Mutating a minibinder against TsaE

The target is the tRNA threonylcarbamoyladenosine biosynthesis protein TsaE from Mycobacteriales.

Target sequence: MPETGSGRRTLPTVADTEAFGRELAADLRPGDLVILDGPLGAGKTALTRGIAAGLGVQGRVSSPTFIIARQHRAGDHPGAIPMVHVDAYRLGGDLDELDALDLDTDLNHAVVVVEWGLGVVEHLTDRHLRIQLHREPESDVRTIVWEWIS

Starting binder sequence: NDDDDEDEIIKYIIILILIKIFLFLARNIMKARRKLKNEKIKDKFREEHRILKNEFLDEVYENQDIKRLIKLLIKILKFLIKVIKQVDKENQ

Folding the sequences together gives this model.
């Protein structure tokens, strides 16, 4: 269980990336900030789908053309936790636009997952889960490094 | 087909503009909310803002109905005016 500290794991397939996201969700609570970093195609959205499934959110996690911030409500199951999915790349690092999203309010009741959030969202919480995804150019294999930062 | 491609490009540009208007309004709502002194009203407006934000963003992601998006932006503008009036009331 990736509860505290840091770790590294090899994820041979997209399904393994999603399964790991489900494992991570077991350690997440409302107020937790998850920052996903990695190049395009590294599996950030697949990991987010896994986290969403593990949190028990309603609906599907997808990558629509204009994603900035999207709320995924908790499902009907006991212990389900809502999630907010943010893609900070589309904001171009504009801190005023990020502030306009009012993610502090979302953190009061949800897990907030931010793709491309390094350097722009760390101030929102006293601690966060930093996740780095690396891909091999000609392989489905991903390497994931995670670290709780306080 | 050229006509279909042009219509898609025009829709895409319009939605980008509406998103920028949304972010401008949201930014100003945040500025006004931070000036509020009454904690009960501040909490009420925080939740109202969150609901409006999610209605707009859900429409962007699900339907992309431009008429609906414009109606939501007008609703958000009316909310900004409401927050500003409350700030003015508290400063009297």
């Amino acid at each position: 269980m990736p509860e505290t500290g840091s770790g590294r794991r090899t994820l041979p397939t997209v399904a393994d990336t999603e399964a790991f996201g489900r494992e991570l969700a077991a350690d997440l609570r409302p107020g937790d900030l998850v920052i996903l970093d990695g190049p395009l195609g590294a599996g950030k959205t697949a990991l987010t789908r896994g986290i969403a499934a593990g949190l028990g959110v309603q609906g599907r996690v997808s990558s629509p053309t204009f994603i900035i911030a999207r709320q995924h409500r908790a499902g009907d199951h006991p212990g389900a936790i809502p999630m907010v999915h943010v893609d900070a790349y589309r904001l171009g690092g504009d801190l005023d636009e990020l502030d306009a999203l009012d993610l502090d309010t979302d953190l009061n009741h949800a897990v907030v997952v931010v793709e491309w959030g390094l350097g722009v969202v760390e101030h929102l919480t006293d601690r966060h889960l930093r996740i780095q995804l690396h891909r091999e150019p000609e392989s489905d294999v991903r390497t994931i490094v995670w670290e709780w930062i306080s | 087909n050229d006509d279909d491609d042009e219509d898609e490009i025009i829709k895409y540009i319009i939605i980008l503009i509406l998103i920028k208007i949304f972010l401008f309004l949201a930014r100003n709502i945040m500025k006004a909310r931070r000036k509020l002194k009454n904690e009960k009203i501040k909490d009420k407006f925080r939740e109202e803002h969150r609901i409006l934000k999610n209605e707009f963003l859900d429409e962007v992601y699900e339907n992309q109905d431009i008429k609906r998006l414009i109606k939501l932006l007008i609703k958000i503008l009316k909310f900004l005016i409401k927050v500003i009036k409350q700030v003015d009331k508290e400063n009297q």

All structures and binding outcomes here come from computational prediction, not from measurement.

The first candidate carries K53T and D58A in the binder's second helix, and is predicted to bind far more weakly than the starting design, our initial reference. K53 forms a salt bridge with target D106 and a hydrogen bond to the backbone of target L101, while D58 pairs with target R73. Both replacements are short and uncharged, and the binder can no longer be placed reliably.

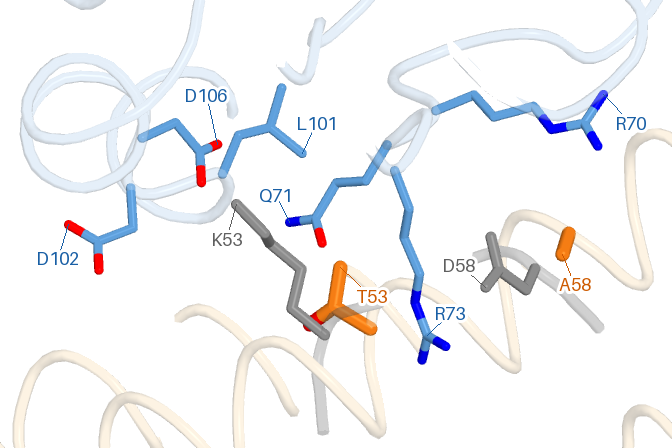
K53T and D58A near target R73, L101 and D106, with old side chains in gray, new ones in orange and target residues in blue. Here and below, any dashes link polar atoms that lie close in one sampled model; the text counts only contacts that most of the models share.

With K20M in the first helix and E62S in the second, the binder is expected to be weaker. K20 pairs with target E97, and E62 with target R70. Neither neutral replacement keeps a steady contact, and neighboring interactions shift, suggesting that at least one of these charge pairs is useful.

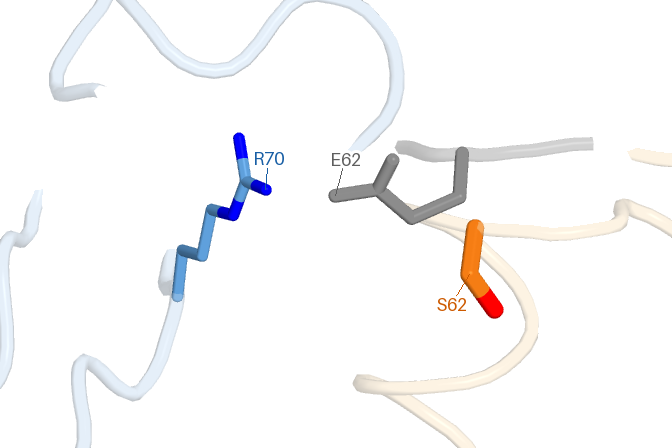
E62S beside target R70.

M30I and R50I, in the first and second helices respectively, give a candidate predicted to bind much more weakly. In the reference, M30 lies against target D102, and R50 hydrogen-bonds to target Q71. Isoleucine is less flexible and has no polar group to offer, but with the complex now uncertain, either mutation could be responsible.

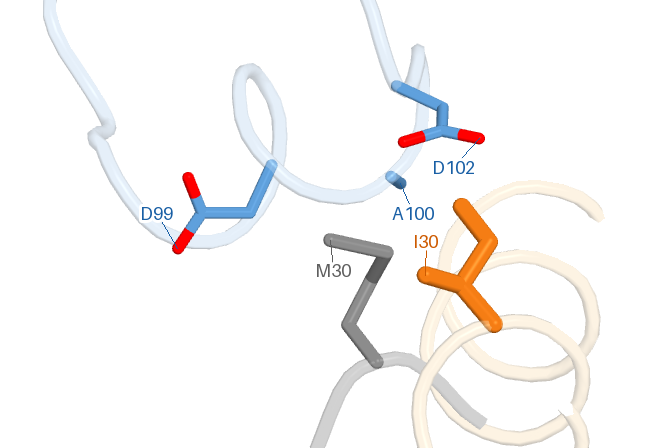
M30I near target D99, A100 and D102.

The first-helix pair L23N and M30H is expected to make a far weaker binder. L23 rests against target E97, and M30 against target D102. No dependable binding mode emerges, perhaps because polar groups replace nonpolar surface that fits there.

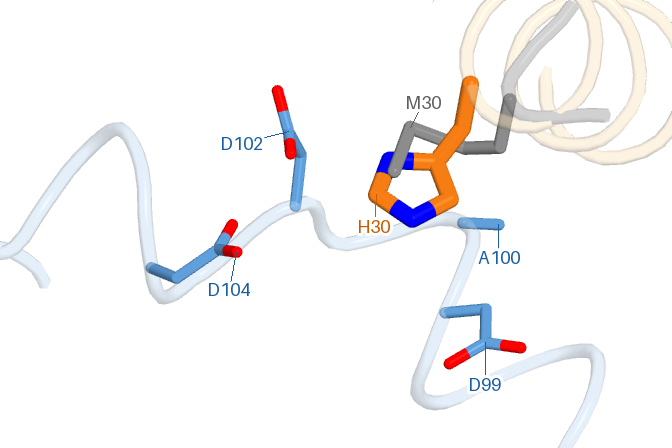
M30H near target D99, D102 and D104.

Combining R27M in the first helix with R46I in the second yields a candidate predicted to bind more weakly. M27 still meets target D96 and adds target A100, while I46 keeps the contact with target T105, though binder K53 loses its packing against target L101. Removing positive charge opposite an acidic surface may outweigh the added contact.

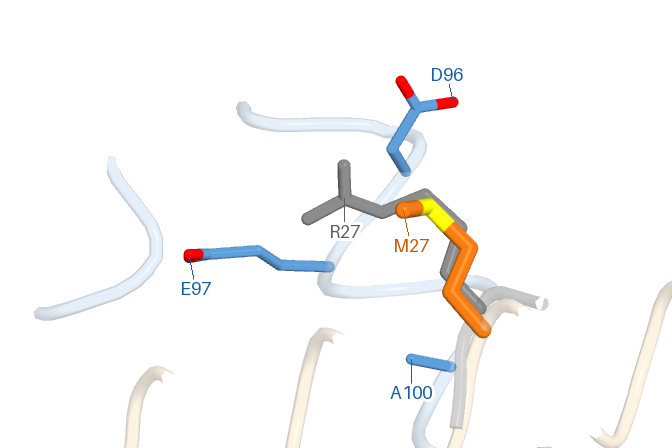
R27M near target D96, E97 and A100.

Y12I in the first helix and Y61Q in the second leave predicted binding about the same, and the reference stays. I12 retains the tyrosine's contact with target F66. Q61 still reaches target P64 and R70 but gives up hydrogen bonds to the backbone of target I68 and A69. Despite their broad contacts, neither tyrosine appears essential.

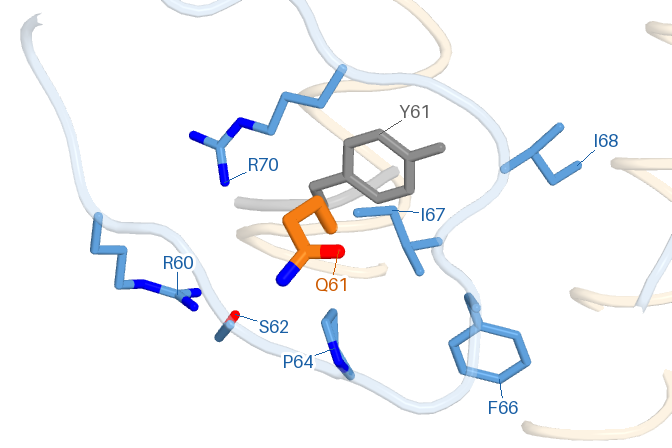
Y61Q among target P64, F66, I67, I68 and R70.

A candidate with I15D in the first helix and K53M in the second is expected to be a much weaker binder. Its position on the target is unresolved. Aspartate puts a charge where I15 touches the nonpolar ring of target F66, and methionine lacks the amino group that K53 offers target L101 and D106. Either could be costly.

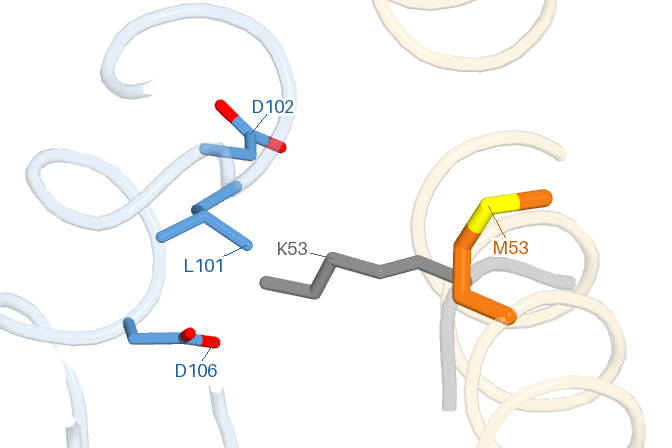
K53M near target L101, D102 and D106.

Next come A26V and R34Y, both in the first helix, and the binder is predicted to bind far more weakly. A26 sits against target A100, where valine may be too bulky, and tyrosine cannot reproduce the salt bridge from R34 to target D99. No trustworthy complex is available to test these explanations.

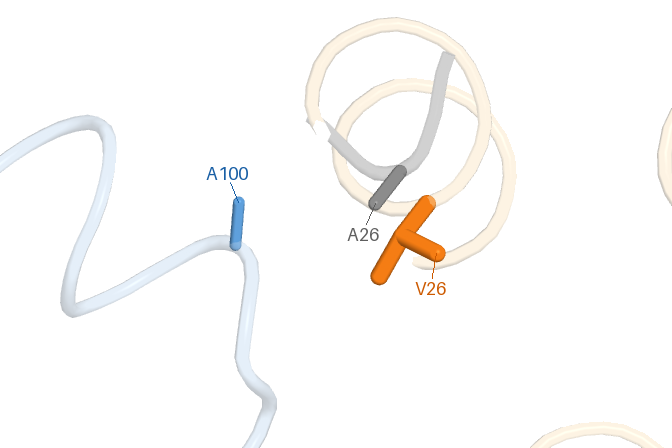
A26V opposite target A100.

H49K and K53H, in the second helix, are expected to produce a far weaker binder. H49 only grazes target D102, whereas K53 engages target L101 and D106. The new arrangement is uncertain, but a lysine one turn away apparently cannot make up for a shorter, mostly neutral histidine at 53.

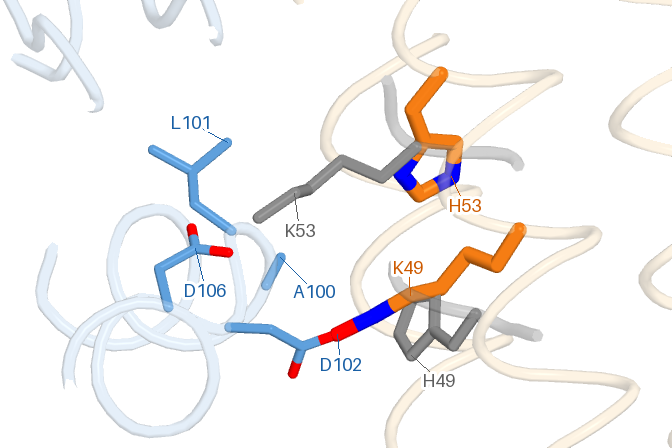
K53H and H49K near target L101, D102 and D106.

When the same helix takes R50T and K53R, predicted binding is essentially unchanged, and neither is kept. T50 loses the hydrogen bond to target Q71 and only brushes target T105. R53 preserves both the bond to the target L101 backbone and the salt bridge with target D106. Set beside threonine, methionine and histidine, this suggests that position 53 needs a long, positive side chain.

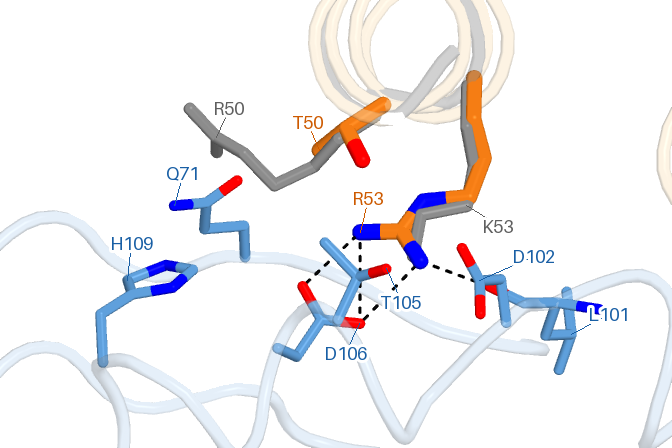
K53R and R50T near target Q71, L101, T105 and D106.

The candidate with R27H in the first helix and L57F in the second is predicted to bind far more tightly, and becomes the reference. R27 contacts target D96; H27 also reaches target A100 and D99, hydrogen-bonding to the latter. Where L57 meets target A69, the larger F57 settles against target I68 and L101. A compact hydrogen-bond donor plausibly suits the aspartates, and an aromatic ring the nonpolar patch, though their contributions cannot be separated.

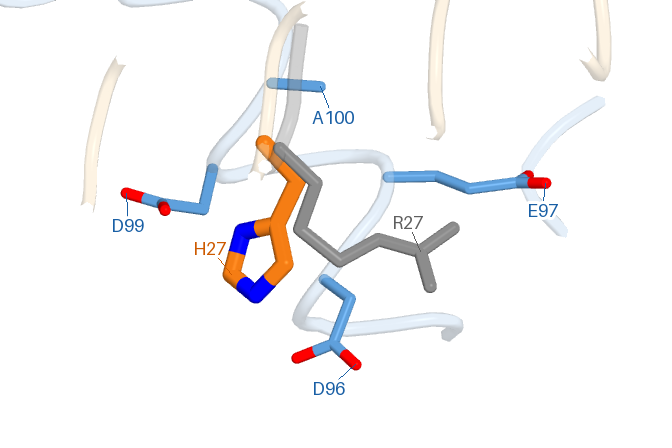
R27H near target D96, D99 and A100.

Adding R33P in the first helix and N54R in the second gives what is expected to be a much weaker binder. R33 pairs with target D102, and N54 hydrogen-bonds to target Q71. Proline removes the charge and tends to disrupt helices, while arginine may be repelled by target R73. The binder's placement is too doubtful to tell which matters.

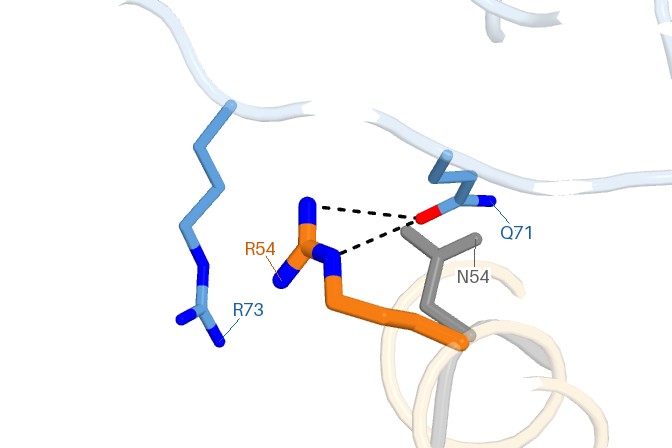
N54R near target Q71 and R73.

With L23Y in the first helix and H49I in the second, the candidate is predicted to bind much more weakly. L23 now fits against target E97 and A100, while H49 is marginal to the interface. No clear complex forms in the prediction, possibly because tyrosine overfills the leucine's space.

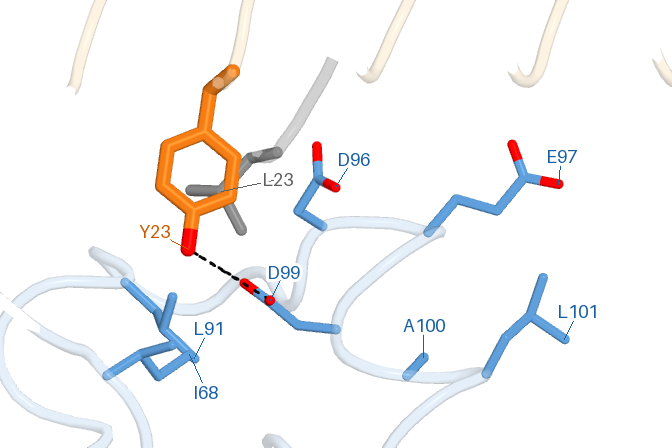
L23Y among target L91, E97, A100 and L101.

At the same positions, L23V and H49L are expected to give a far weaker binder, again without a settled orientation. Valine may fall short of target E97 and A100. Leucine could be the best match in size and character, but both of these candidates also remove H49, which might matter despite its faint contacts.

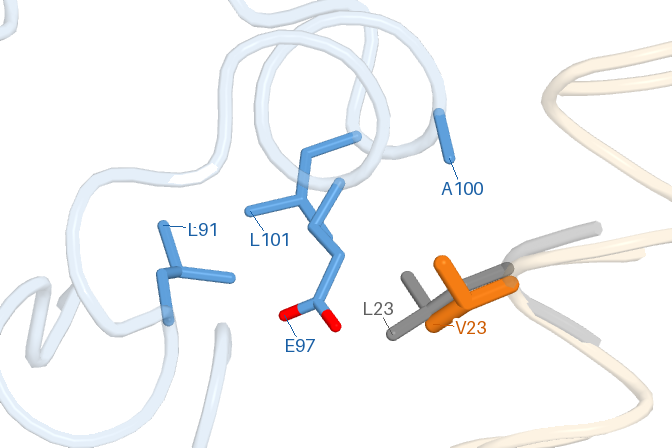
L23V near target E97, A100 and L101.

A26G in the first helix and Y61N in the second make a candidate predicted to bind more tightly, and it takes over as the reference. G26 scarcely contacts target A100, which alanine rests against. N61 gives up the tyrosine's contact with target F66 but keeps target I67, R70 and a hydrogen bond to the target A69 backbone. Smaller residues may let the helices seat better; the contacts alone do not explain the gain.

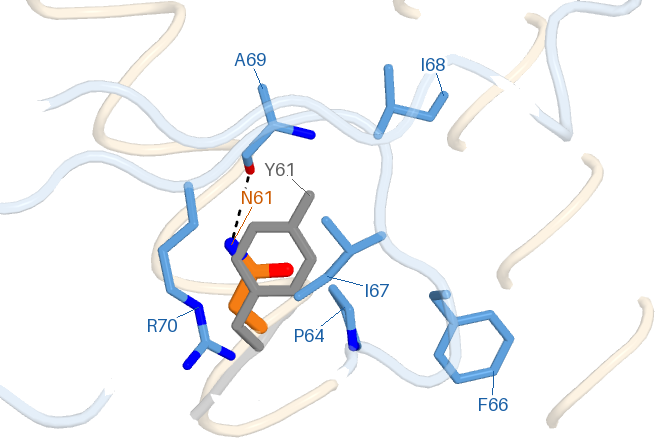
Y61N near target F66, I67, A69 and R70.

R50K and V60A, in the second helix, are predicted to bind about as tightly as the reference, which is retained. K50 lies against target T105 as arginine does. V60 skims target F66, and A60 skims target I67. A conservative swap and a peripheral trim seem to disturb little.

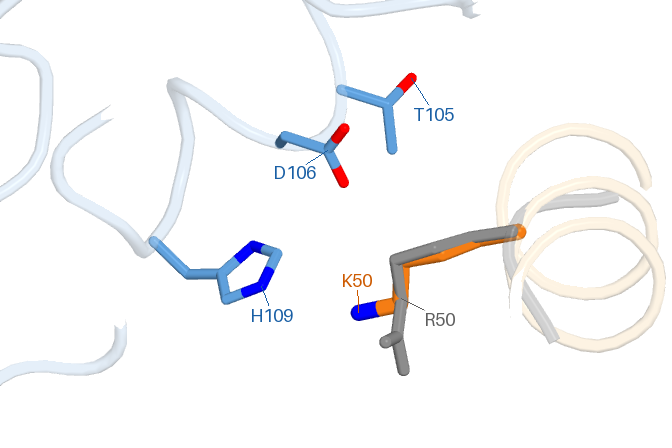
R50K near target T105, D106 and H109.

A binder with H27L in the first helix and R46Q in the second is expected to be far weaker. In this reference, H27 hydrogen-bonds to target D96 and D99; leucine merely touches the former. Q46 keeps the contact with target T105 and adds a hydrogen bond to it. The lost histidine bonds are a likely cause, although the lost charge at 46 may contribute.

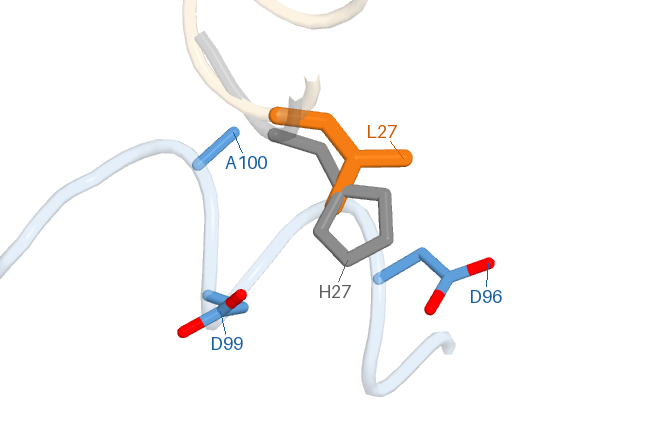
H27L near target D96, D99 and A100.

Y12D and H27A, both in the first helix, give a candidate predicted to bind more weakly. D12 still touches target F66, a poor partner for a charge, and A27 contacts target D96 without hydrogen bonding. Binder K31 gains a salt bridge to target D96, but binder R33 loses its own to target D102. This again fits a preference for histidine at 27, without isolating it.

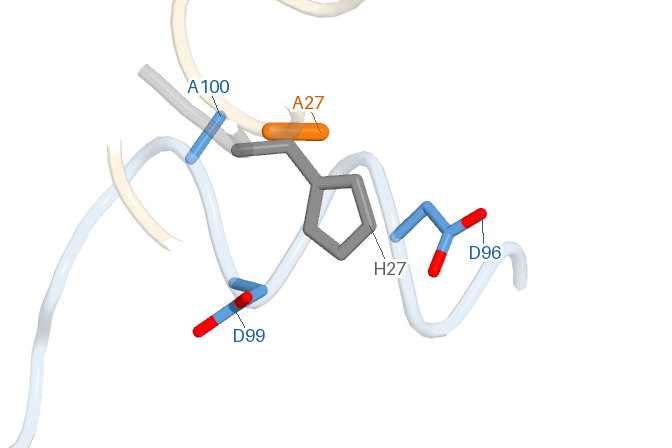
H27A near target D96, D99 and A100.

The best design overall carries A26G, R27H, L57F and Y61N. It is predicted to bind far more tightly than the start, with a confidently modelled interface.

Final sequence: NDDDDEDEIIKYIIILILIKIFLFLGHNIMKARRKLKNEKIKDKFREEHRILKNEFFDEVNENQDIKRLIKLLIKILKFLIKVIKQVDKENQ

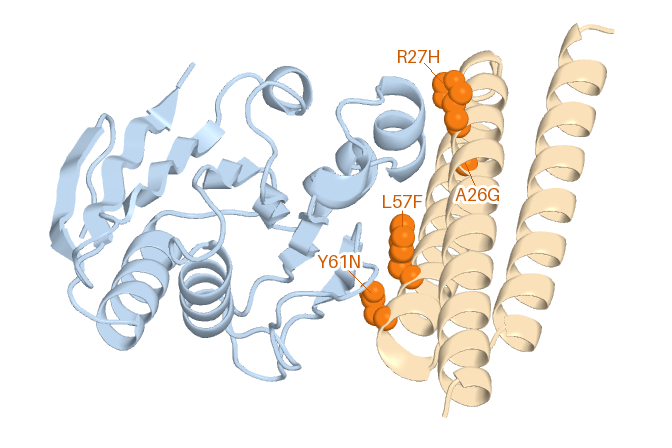
The final complex, with the target in pale blue, the binder in pale orange and the changed side chains as orange spheres.

The predictions favor a binder that meets TsaE's acidic stretch with positive charges and hydrogen-bond donors. Lysine or arginine at binder position 53 serves target D106 and the L101 backbone, and binder H27 serves target D96 and D99. Binder K20, R33 and R34 pair with target E97, D102 and D99, respectively.

Nonpolar contacts complete the fit: binder L23 and M30 along the acidic stretch, binder F57 against target I68, A69 and L101, and binder Y12, I15, L16 and I19 around target F66. Binder N54, N61 and E62 supply polar partners for target Q71, the A69 backbone and R70. Binder position 26 appears to suit a very small residue, while 50 and 60 allow some variation.

Because the mutations come in pairs, these preferences are inferences. The predictions argue against neutralizing binder position 53, replacing L23 or M30, putting a nonpolar residue at 27, introducing proline into the binding helices, or facing target F66 with an acid.